# Fitting a nanobody around a phenylalanine on a Nudix hydrolase domain

A phenylalanine sits at the start of a short strand, with a proline just before it and an aspartate just after. It marks our site on the target, a Nudix hydrolase domain-containing protein from a Planctomycetota bacterium. All structures and binding effects here are computed, not measured.

Target sequence: MNAYKDPAGFGELGLRHEVNVFVFRVADDGIEYLLLQPNPQHDGVWRPVVHPVHLNEDLDHAALRGVREETGISRPFDLIRAEAAPLQEVGDLQLVGWPFAFQVRNPQCAIQDDGQFADIVWQRFDDALQIVTNELHRQNLLQLHLKLVA

Starting nanobody: DVQLVESGGGLVQPGGSLRLSCAASGRTFSDSVMGWFRQAPGKEREFVVAINRFGNTEDAVSLEGRFTISRDNAKNTVYLQINSLRPEDTAVYYCASGKRVVLPLVIKEEQVAYWGQGTLVTVSS

Predicted starting complex, target first:
Amino acid sequence: MNAYKDPAGFGELGLRHEVNVFVFRVADDGIEYLLLQPNPQHDGVWRPVVHPVHLNEDLDHAALRGVREETGISRPFDLIRAEAAPLQEVGDLQLVGWPFAFQVRNPQCAIQDDGQFADIVWQRFDDALQIVTNELHRQNLLQLHLKLVA
Amino acid sequence: DVQLVESGGGLVQPGGSLRLSCAASGRTFSDSVMGWFRQAPGKEREFVVAINRFGNTEDAVSLEGRFTISRDNAKNTVYLQINSLRPEDTAVYYCASGKRVVLPLVIKEEQVAYWGQGTLVTVSS
Repeated sequence: MNAYKDPAGFGELGLRHEVNVFVFRVADDGIEYLLLQPNPQHDGVWRPVVHPVHLNEDLDHAALRGVREETGISRPFDLIRAEAAPLQEVGDLQLVGWPFAFQVRNPQCAIQDDGQFADIVWQRFDDALQIVTNELHRQNLLQLHLKLVA
Repeated sequence: DVQLVESGGGLVQPGGSLRLSCAASGRTFSDSVMGWFRQAPGKEREFVVAINRFGNTEDAVSLEGRFTISRDNAKNTVYLQINSLRPEDTAVYYCASGKRVVLPLVIKEEQVAYWGQGTLVTVSS
């Protein structure tokens, strides 16, 4: 397991790192992804678990922390990182989205979001790709899905 | 590099049990998917069971749950418990280390990075 750390992160003005964690379960007819809709005062756009990577934080640790904080789930069946981390320009900033797939141990697990989200759904890949509109998240979903079904 | 050394093979009677061990050396043991394959006389080598870094396991469905894998990261060792042994379980059993394969949790033979030398299990009628 190789955790990516940006040893030059302090010298790269305008660069931010986040994890994009697609929590998934294996259902009877395939893979379903957990999608989260923030409350309307935050735009209401469907997304995976998205969390900033803290200074000197291991990427796996950030992914696990993000899932715990947004869903209450602490221990995965497995945690998978894809090879590429796409970069997106957001205003004057560059954002790196580190792609993770987090498999739940129990497909029927309860999601404990403490009221953070207006809605939470499990969706098959095709449907998930339709409702996730952020291009960086879409790239990461596709990359991870292809890895999971290879 | 990783070296895998199996032990625990031998002659057993039908209905008996056997525990195989695979001692691993090398830096990457705790990050690897570990597993067991077997090769019966005249047959192709086949997947038996795997365990990932989080301790979760997957076995070949045809083995009816008679094969249980475990790992002890402190000892860098993987175990295979074989219960209710049958003559058709006679095979050379290989420990393997490979890339993560998430669905299903299976090490494909072409993705095995390191093989053990194998240990023979003979189930006599």

Numbering is sequential along each chain, with no antibody scheme. The phenylalanine is the target's Phe77. In the binder's CDR2 loop, Asn52 and Asn56 hydrogen-bond to its backbone, while Asn56 also bonds to target Arg105. Binder Arg53 forms a salt bridge with target Asp60, and binder Phe54 lies against target Pro76, Asp78 and Leu79. From CDR3, Leu103 touches target Phe24 and Ile31, and Leu105 rests on Phe77.

Edits always refer to the binder. Each mutant is built from the best design so far and compared with it.

## Phe77 and its neighbouring strand

What does N52Y do to binding? It is predicted to become far weaker. Binder Asn52 hydrogen-bonds to the backbone of target Phe77, whereas the mutant has no reliable pose. A bulky ring probably cannot fit so close to the strand.

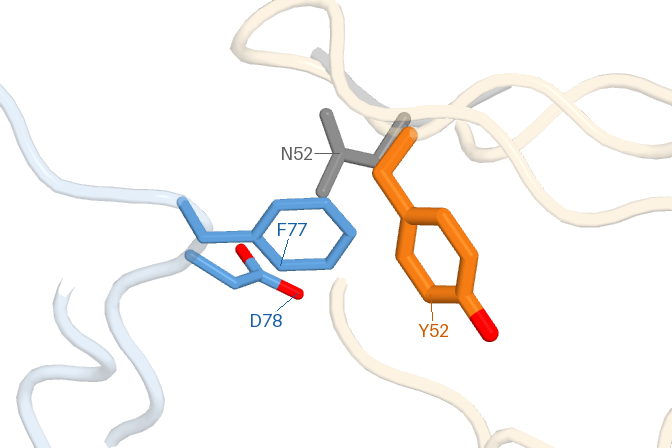
N52Y on the earlier pose near target Phe77 and Asp78, with the old side chain gray, the new one orange and target residues blue. Throughout, dashed lines are the polar contacts of just the one model drawn; the text goes by what most predictions agree on, which may be fewer bonds.

How does V102Y alter the interaction? It is greatly enhanced in the model, and this becomes the best design so far. Valine only grazes target Leu148, while tyrosine packs against Ile80 and Lys147, plausibly because its ring spans the gap between strand and helix. The pose shifts too. Binder Asn52 gains packing and a hydrogen bond with target Asp78, Leu103 trades Phe24 and Ile31 for Phe77, and Leu105 leaves Phe77.

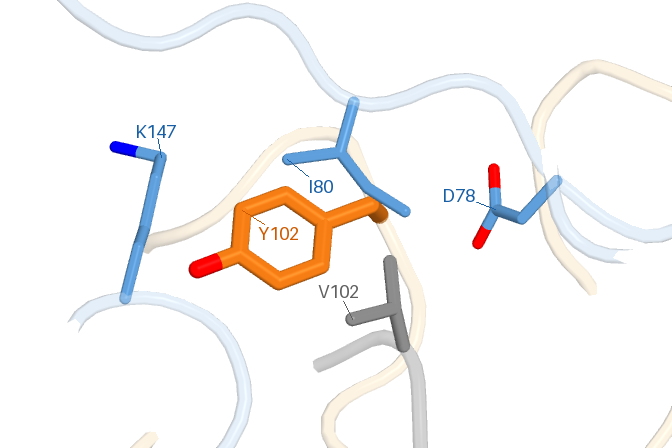
V102Y near target Asp78, Ile80 and Lys147, with the old binder laid onto the new pose.

Does T57S+E58Q+Y102N+L103G favour the complex? The prediction strongly disfavours it, and no dependable pose emerges. Binder Thr57 only brushes target Phe77, but Glu58 and Leu103 pack on it, and Tyr102 covers Ile80 and Lys147. Stripping away nonpolar surface is a likely cost, though no single edit can be blamed.

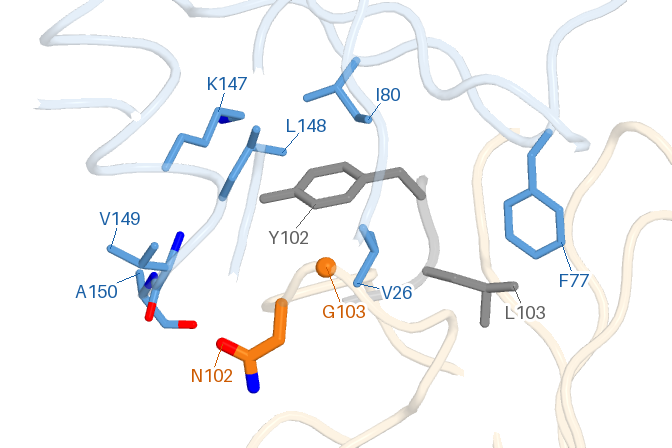
Y102N and L103G on the earlier pose, near target Phe77, Ile80 and Lys147.

Does N56D reduce affinity? Yes, predicted affinity falls sharply, with no settled pose. Binder Asn56 hydrogen-bonds to target Arg105 and the backbone of Pro76 and Phe77. Aspartate might suit the arginine, but it cannot donate hydrogen bonds to backbone carbonyls, which may matter more.

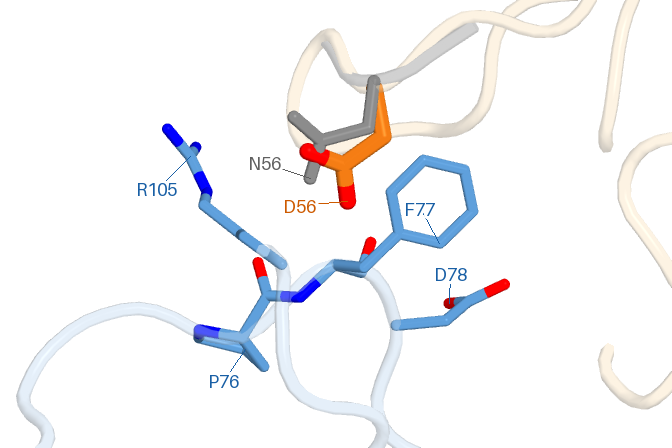
N56D on the earlier pose, beside target Pro76, Phe77, Asp78 and Arg105.

Is binding preserved with N52S+F54L+E58N+Y102I? No, it is computed to be much reduced, and the binder cannot be placed with confidence. All four original residues touch the target, between Pro76 and Ile80 or at Lys147. Every replacement is smaller, so together they may leave the strand poorly covered.

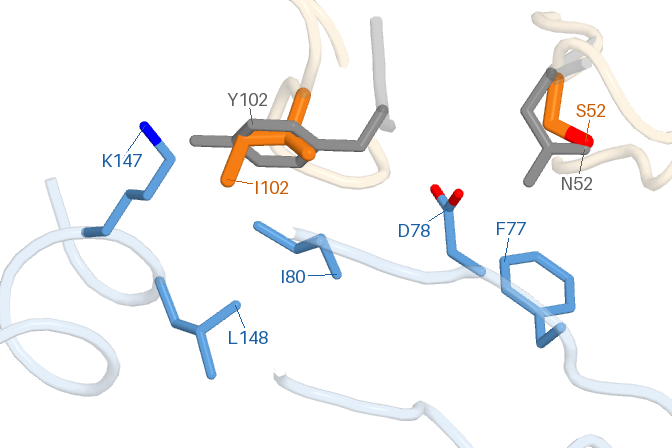
Y102I and N52S on the earlier pose, near target Phe77, Asp78, Ile80 and Lys147.

## CDR3 and the edges of the site

Does Q111K make the binder less sticky? Yes, far less in the model, although neither side chain keeps contact with the target. Binder Leu103 returns from target Phe77 to Phe24 and Ile31, Leu105 returns to Phe77, and Asn52 lets go of Asp78. The effect looks indirect, and the contacts leave its cause unclear.

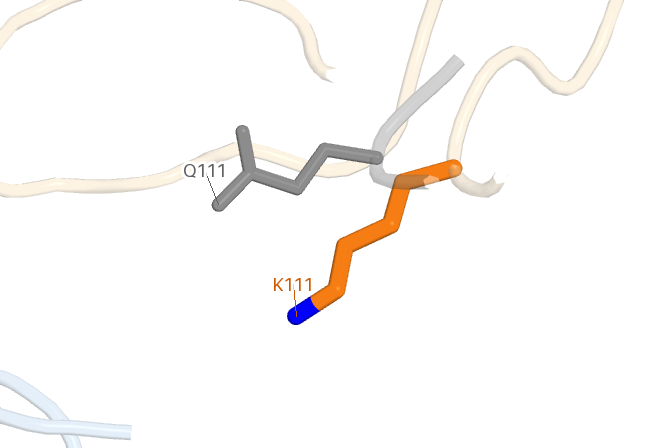
Q111K, with no target residue close enough to be drawn.

What follows from R53M+F54L+L103I+L105H? Predicted binding is much weaker, with no trustworthy pose. Methionine cannot reproduce binder Arg53's salt bridge to target Asp60. The other edits alter residues that pack along Pro76 to Leu79 and on Ile31, so several losses may add up.

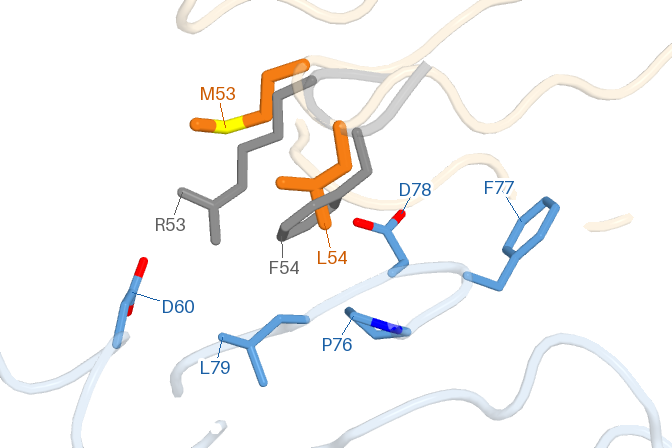
F54L and R53M on the earlier pose, near target Asp60 and Pro76 to Leu79.

How does N52A+F54M+R100F+L105W change the interaction? It is greatly diminished in the model, and the pose differs. Binder Ala52 touches target Phe77 and Asp78 without asparagine's hydrogen bonds. Met54 keeps phenylalanine's packing partners and adds a backbone hydrogen bond to Asp78. Arg100 only skims Lys147 and Ala150, whereas Phe100 packs on Val26 and Ile31, and Trp105 loses leucine's hold on Ile31. The new contacts apparently do not repay the losses.

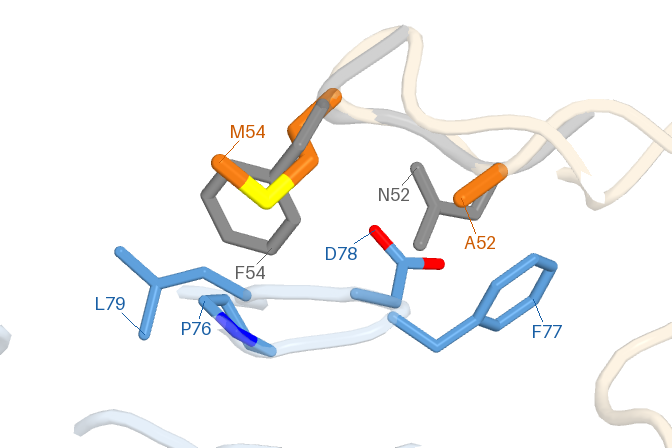
F54M and N52A near target Pro76 to Leu79, with the old binder laid onto the new pose.

Is the complex favoured by G98A+K99R+R100N+Q111K? Yes, the prediction improves, and all four edits are carried forward. None of the new residues steadily touches the target, and Arg100's faint contacts disappear. Elsewhere, binder Tyr102 and Leu103 gain target Leu148, Leu103 swaps Phe77 for Phe24, and Asn52 releases Asp78. CDR3 may be better seated, but no edit can take the credit. Q111K, costly alone, is tolerated in this company.

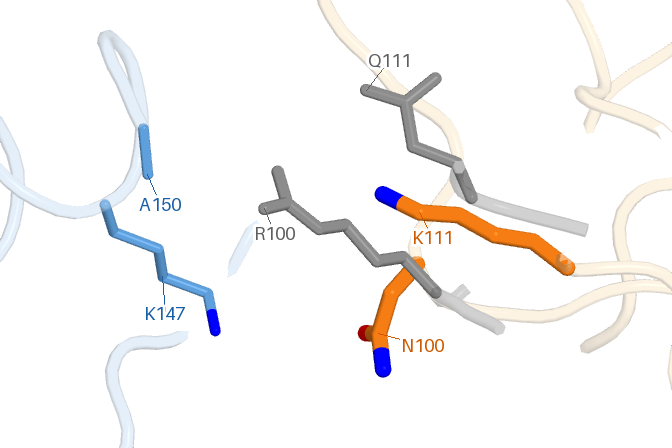
R100N and Q111K, shown with target Lys147 and Ala150.

Does N56T lower affinity? Yes, the expected drop is large, and the pose becomes uncertain. Binder Asn56 packs on target Phe77 and hydrogen-bonds to the backbone there and at Pro76. Threonine has a donor but is shorter and branched. Together with the aspartate result, this suggests that both the amide's chemistry and its reach matter.

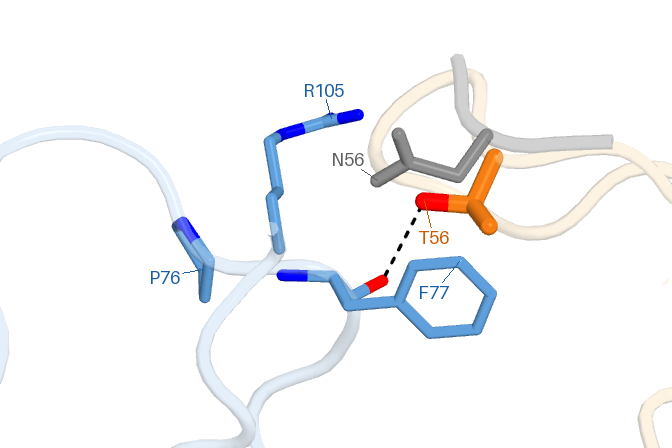
N56T beside target Pro76, Phe77 and Arg105.

Does binding survive A113D? Yes, it is essentially preserved in the prediction. Neither alanine nor aspartate has a lasting target contact, which may be why the charge makes little difference. The edit is not kept.

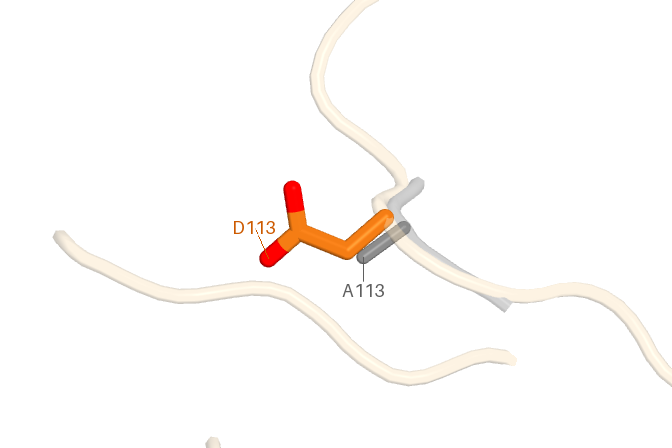
A113D, with no target residue near enough to show.

## The hydrophobic patch and Asp60

Is the binder less sticky with L103F? Yes, modelled binding is weaker. Binder Leu103 nestles among target Phe24, Ile31 and Leu148, while phenylalanine packs only on Val26. The patch seems to suit a branched aliphatic side chain better than a larger, flat ring.

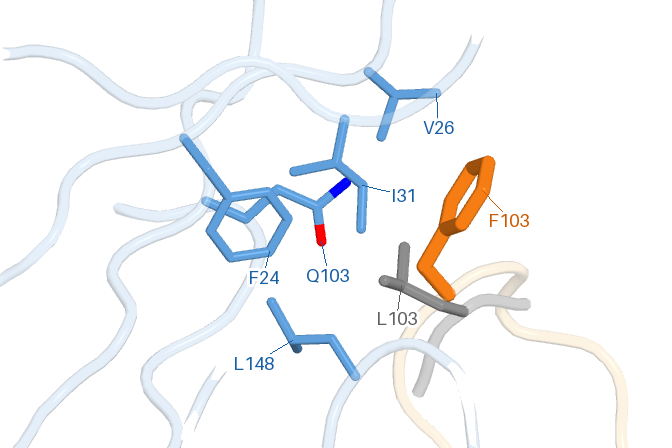
L103F among target Phe24, Val26, Ile31, Gln103 and Leu148.

What consequence does R53I have? Binding is predicted to weaken greatly. Binder Arg53 pairs with target Asp60 and hydrogen-bonds to the backbone of Leu79. Isoleucine's side chain can do neither and makes no stable contact.

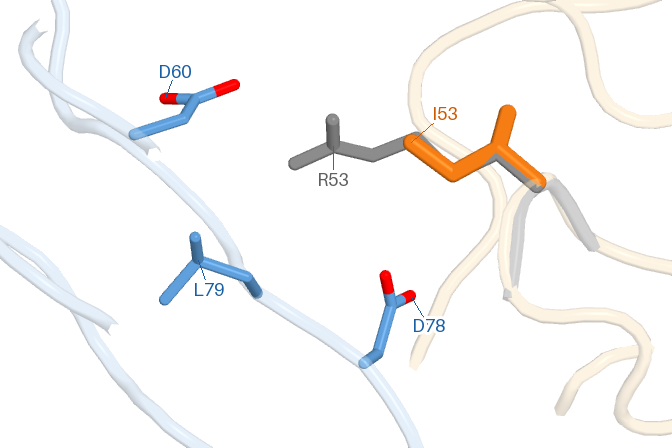
R53I near target Asp60, Asp78 and Leu79.

How does R53L affect the interaction? It too is greatly diminished in the model. Leucine branches farther from the backbone than isoleucine, yet also loses target Asp60 and Leu79. The missing charge and reach therefore seem more important than the branching.

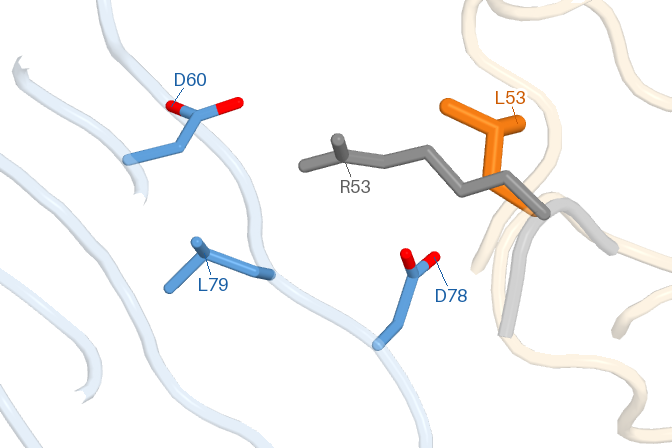
R53L near target Asp60, Asp78 and Leu79.

## Where both loops meet the strand

Is complex formation favoured by F54Y+V101S+Y102V+L103R? It is computed to be strongly disfavoured, with no convincing pose. Binder position 54 gains a hydroxyl beside target Pro76 to Leu79, while Val101 has only a glancing contact with Asp78 to lose. Y102V undoes an earlier gain, and L103R brings a charge to the hydrophobic patch. Those two are plausible culprits, but neither is isolated here.

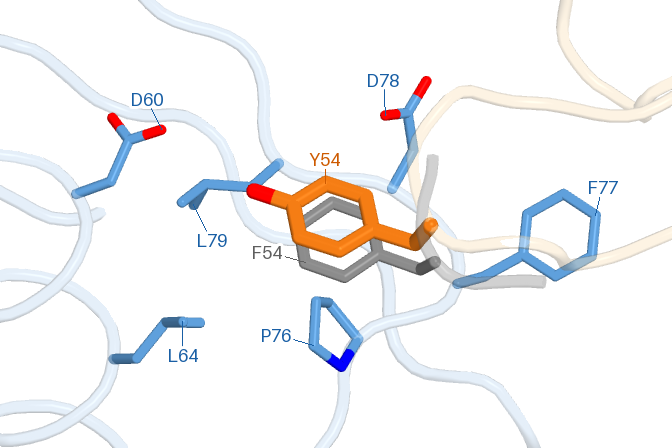
F54Y near target Asp60, Leu64 and Pro76 to Leu79.

Does P104N reduce affinity? No, it raises predicted affinity, and the edit is kept. Proline has no steady contact, and asparagine only brushes target Phe77. Next door, however, binder Leu103 gains packing on target Val26 and a backbone hydrogen bond to target Gln103. Removing proline's constraint may let the loop settle closer.

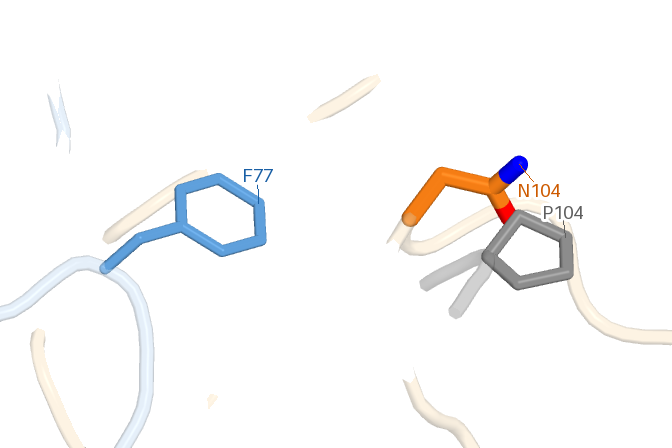
P104N beside target Phe77.

Is binding preserved with F54R? No, it drops steeply in the model, leaving no reliable pose. Binder Phe54 lies across target Pro76, Asp78 and Leu79. Despite the nearby aspartate, this surface appears to prefer a nonpolar ring to a flexible, charged chain.

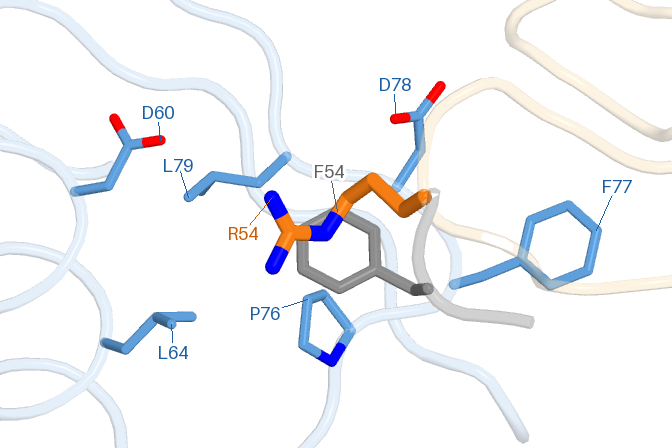
F54R near target Asp60, Leu64 and Pro76 to Leu79.

Does N52D+Y102S+N104K+L105G make the binder less sticky? Yes, far less by prediction, and no clear pose is found. Binder position 52 loses the amide that bonds to target Phe77's backbone, and lysine adds charge near that residue. Serine and glycine give up the side chains that cover Ile80, Lys147, Leu148 and Phe77. The individual costs cannot be separated.

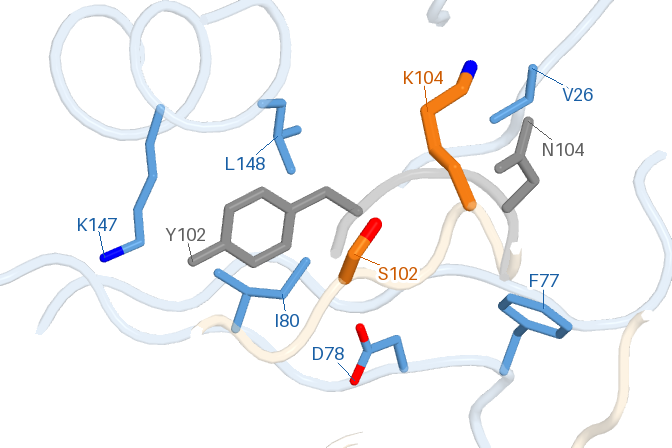
Y102S and N104K on the earlier pose, near target Phe77, Ile80, Lys147 and Leu148.

## What this target wants

The best design overall carries G98A+K99R+R100N+V102Y+P104N+Q111K. It is predicted to bind far better than the start, with a confidently modelled interface.

Final nanobody: DVQLVESGGGLVQPGGSLRLSCAASGRTFSDSVMGWFRQAPGKEREFVVAINRFGNTEDAVSLEGRFTISRDNAKNTVYLQINSLRPEDTAVYYCASARNVYLNLVIKEEKVAYWGQGTLVTVSS

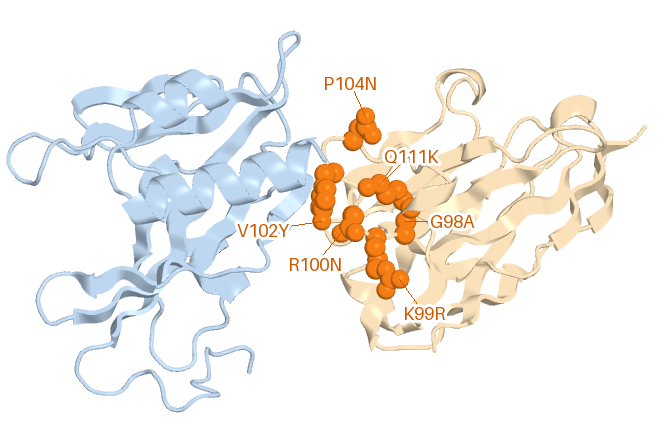
The whole final complex, with the target pale blue, the binder pale orange and side chains that differ from the start as orange spheres.

In CDR2, the predictions favour the original residues: asparagines at 52 and 56 to hydrogen-bond with the backbone around target Phe77, arginine at 53 to reach Asp60, and phenylalanine at 54 to cover Pro76 to Leu79.

In CDR3, they favour tyrosine at 102 against target Ile80, Lys147 and Leu148, and leucine at 103 among Phe24, Val26, Ile31 and Leu148. Asparagine does better than proline at 104. Leu105 rests on Phe77, though it is never tested alone.

They argue against a ring at binder position 52 or 103, aliphatic residues at 53, arginine at 54, and even close substitutes for Asn56. Edits away from the interface also need checking, since their predicted effects can depend on the rest of the loop.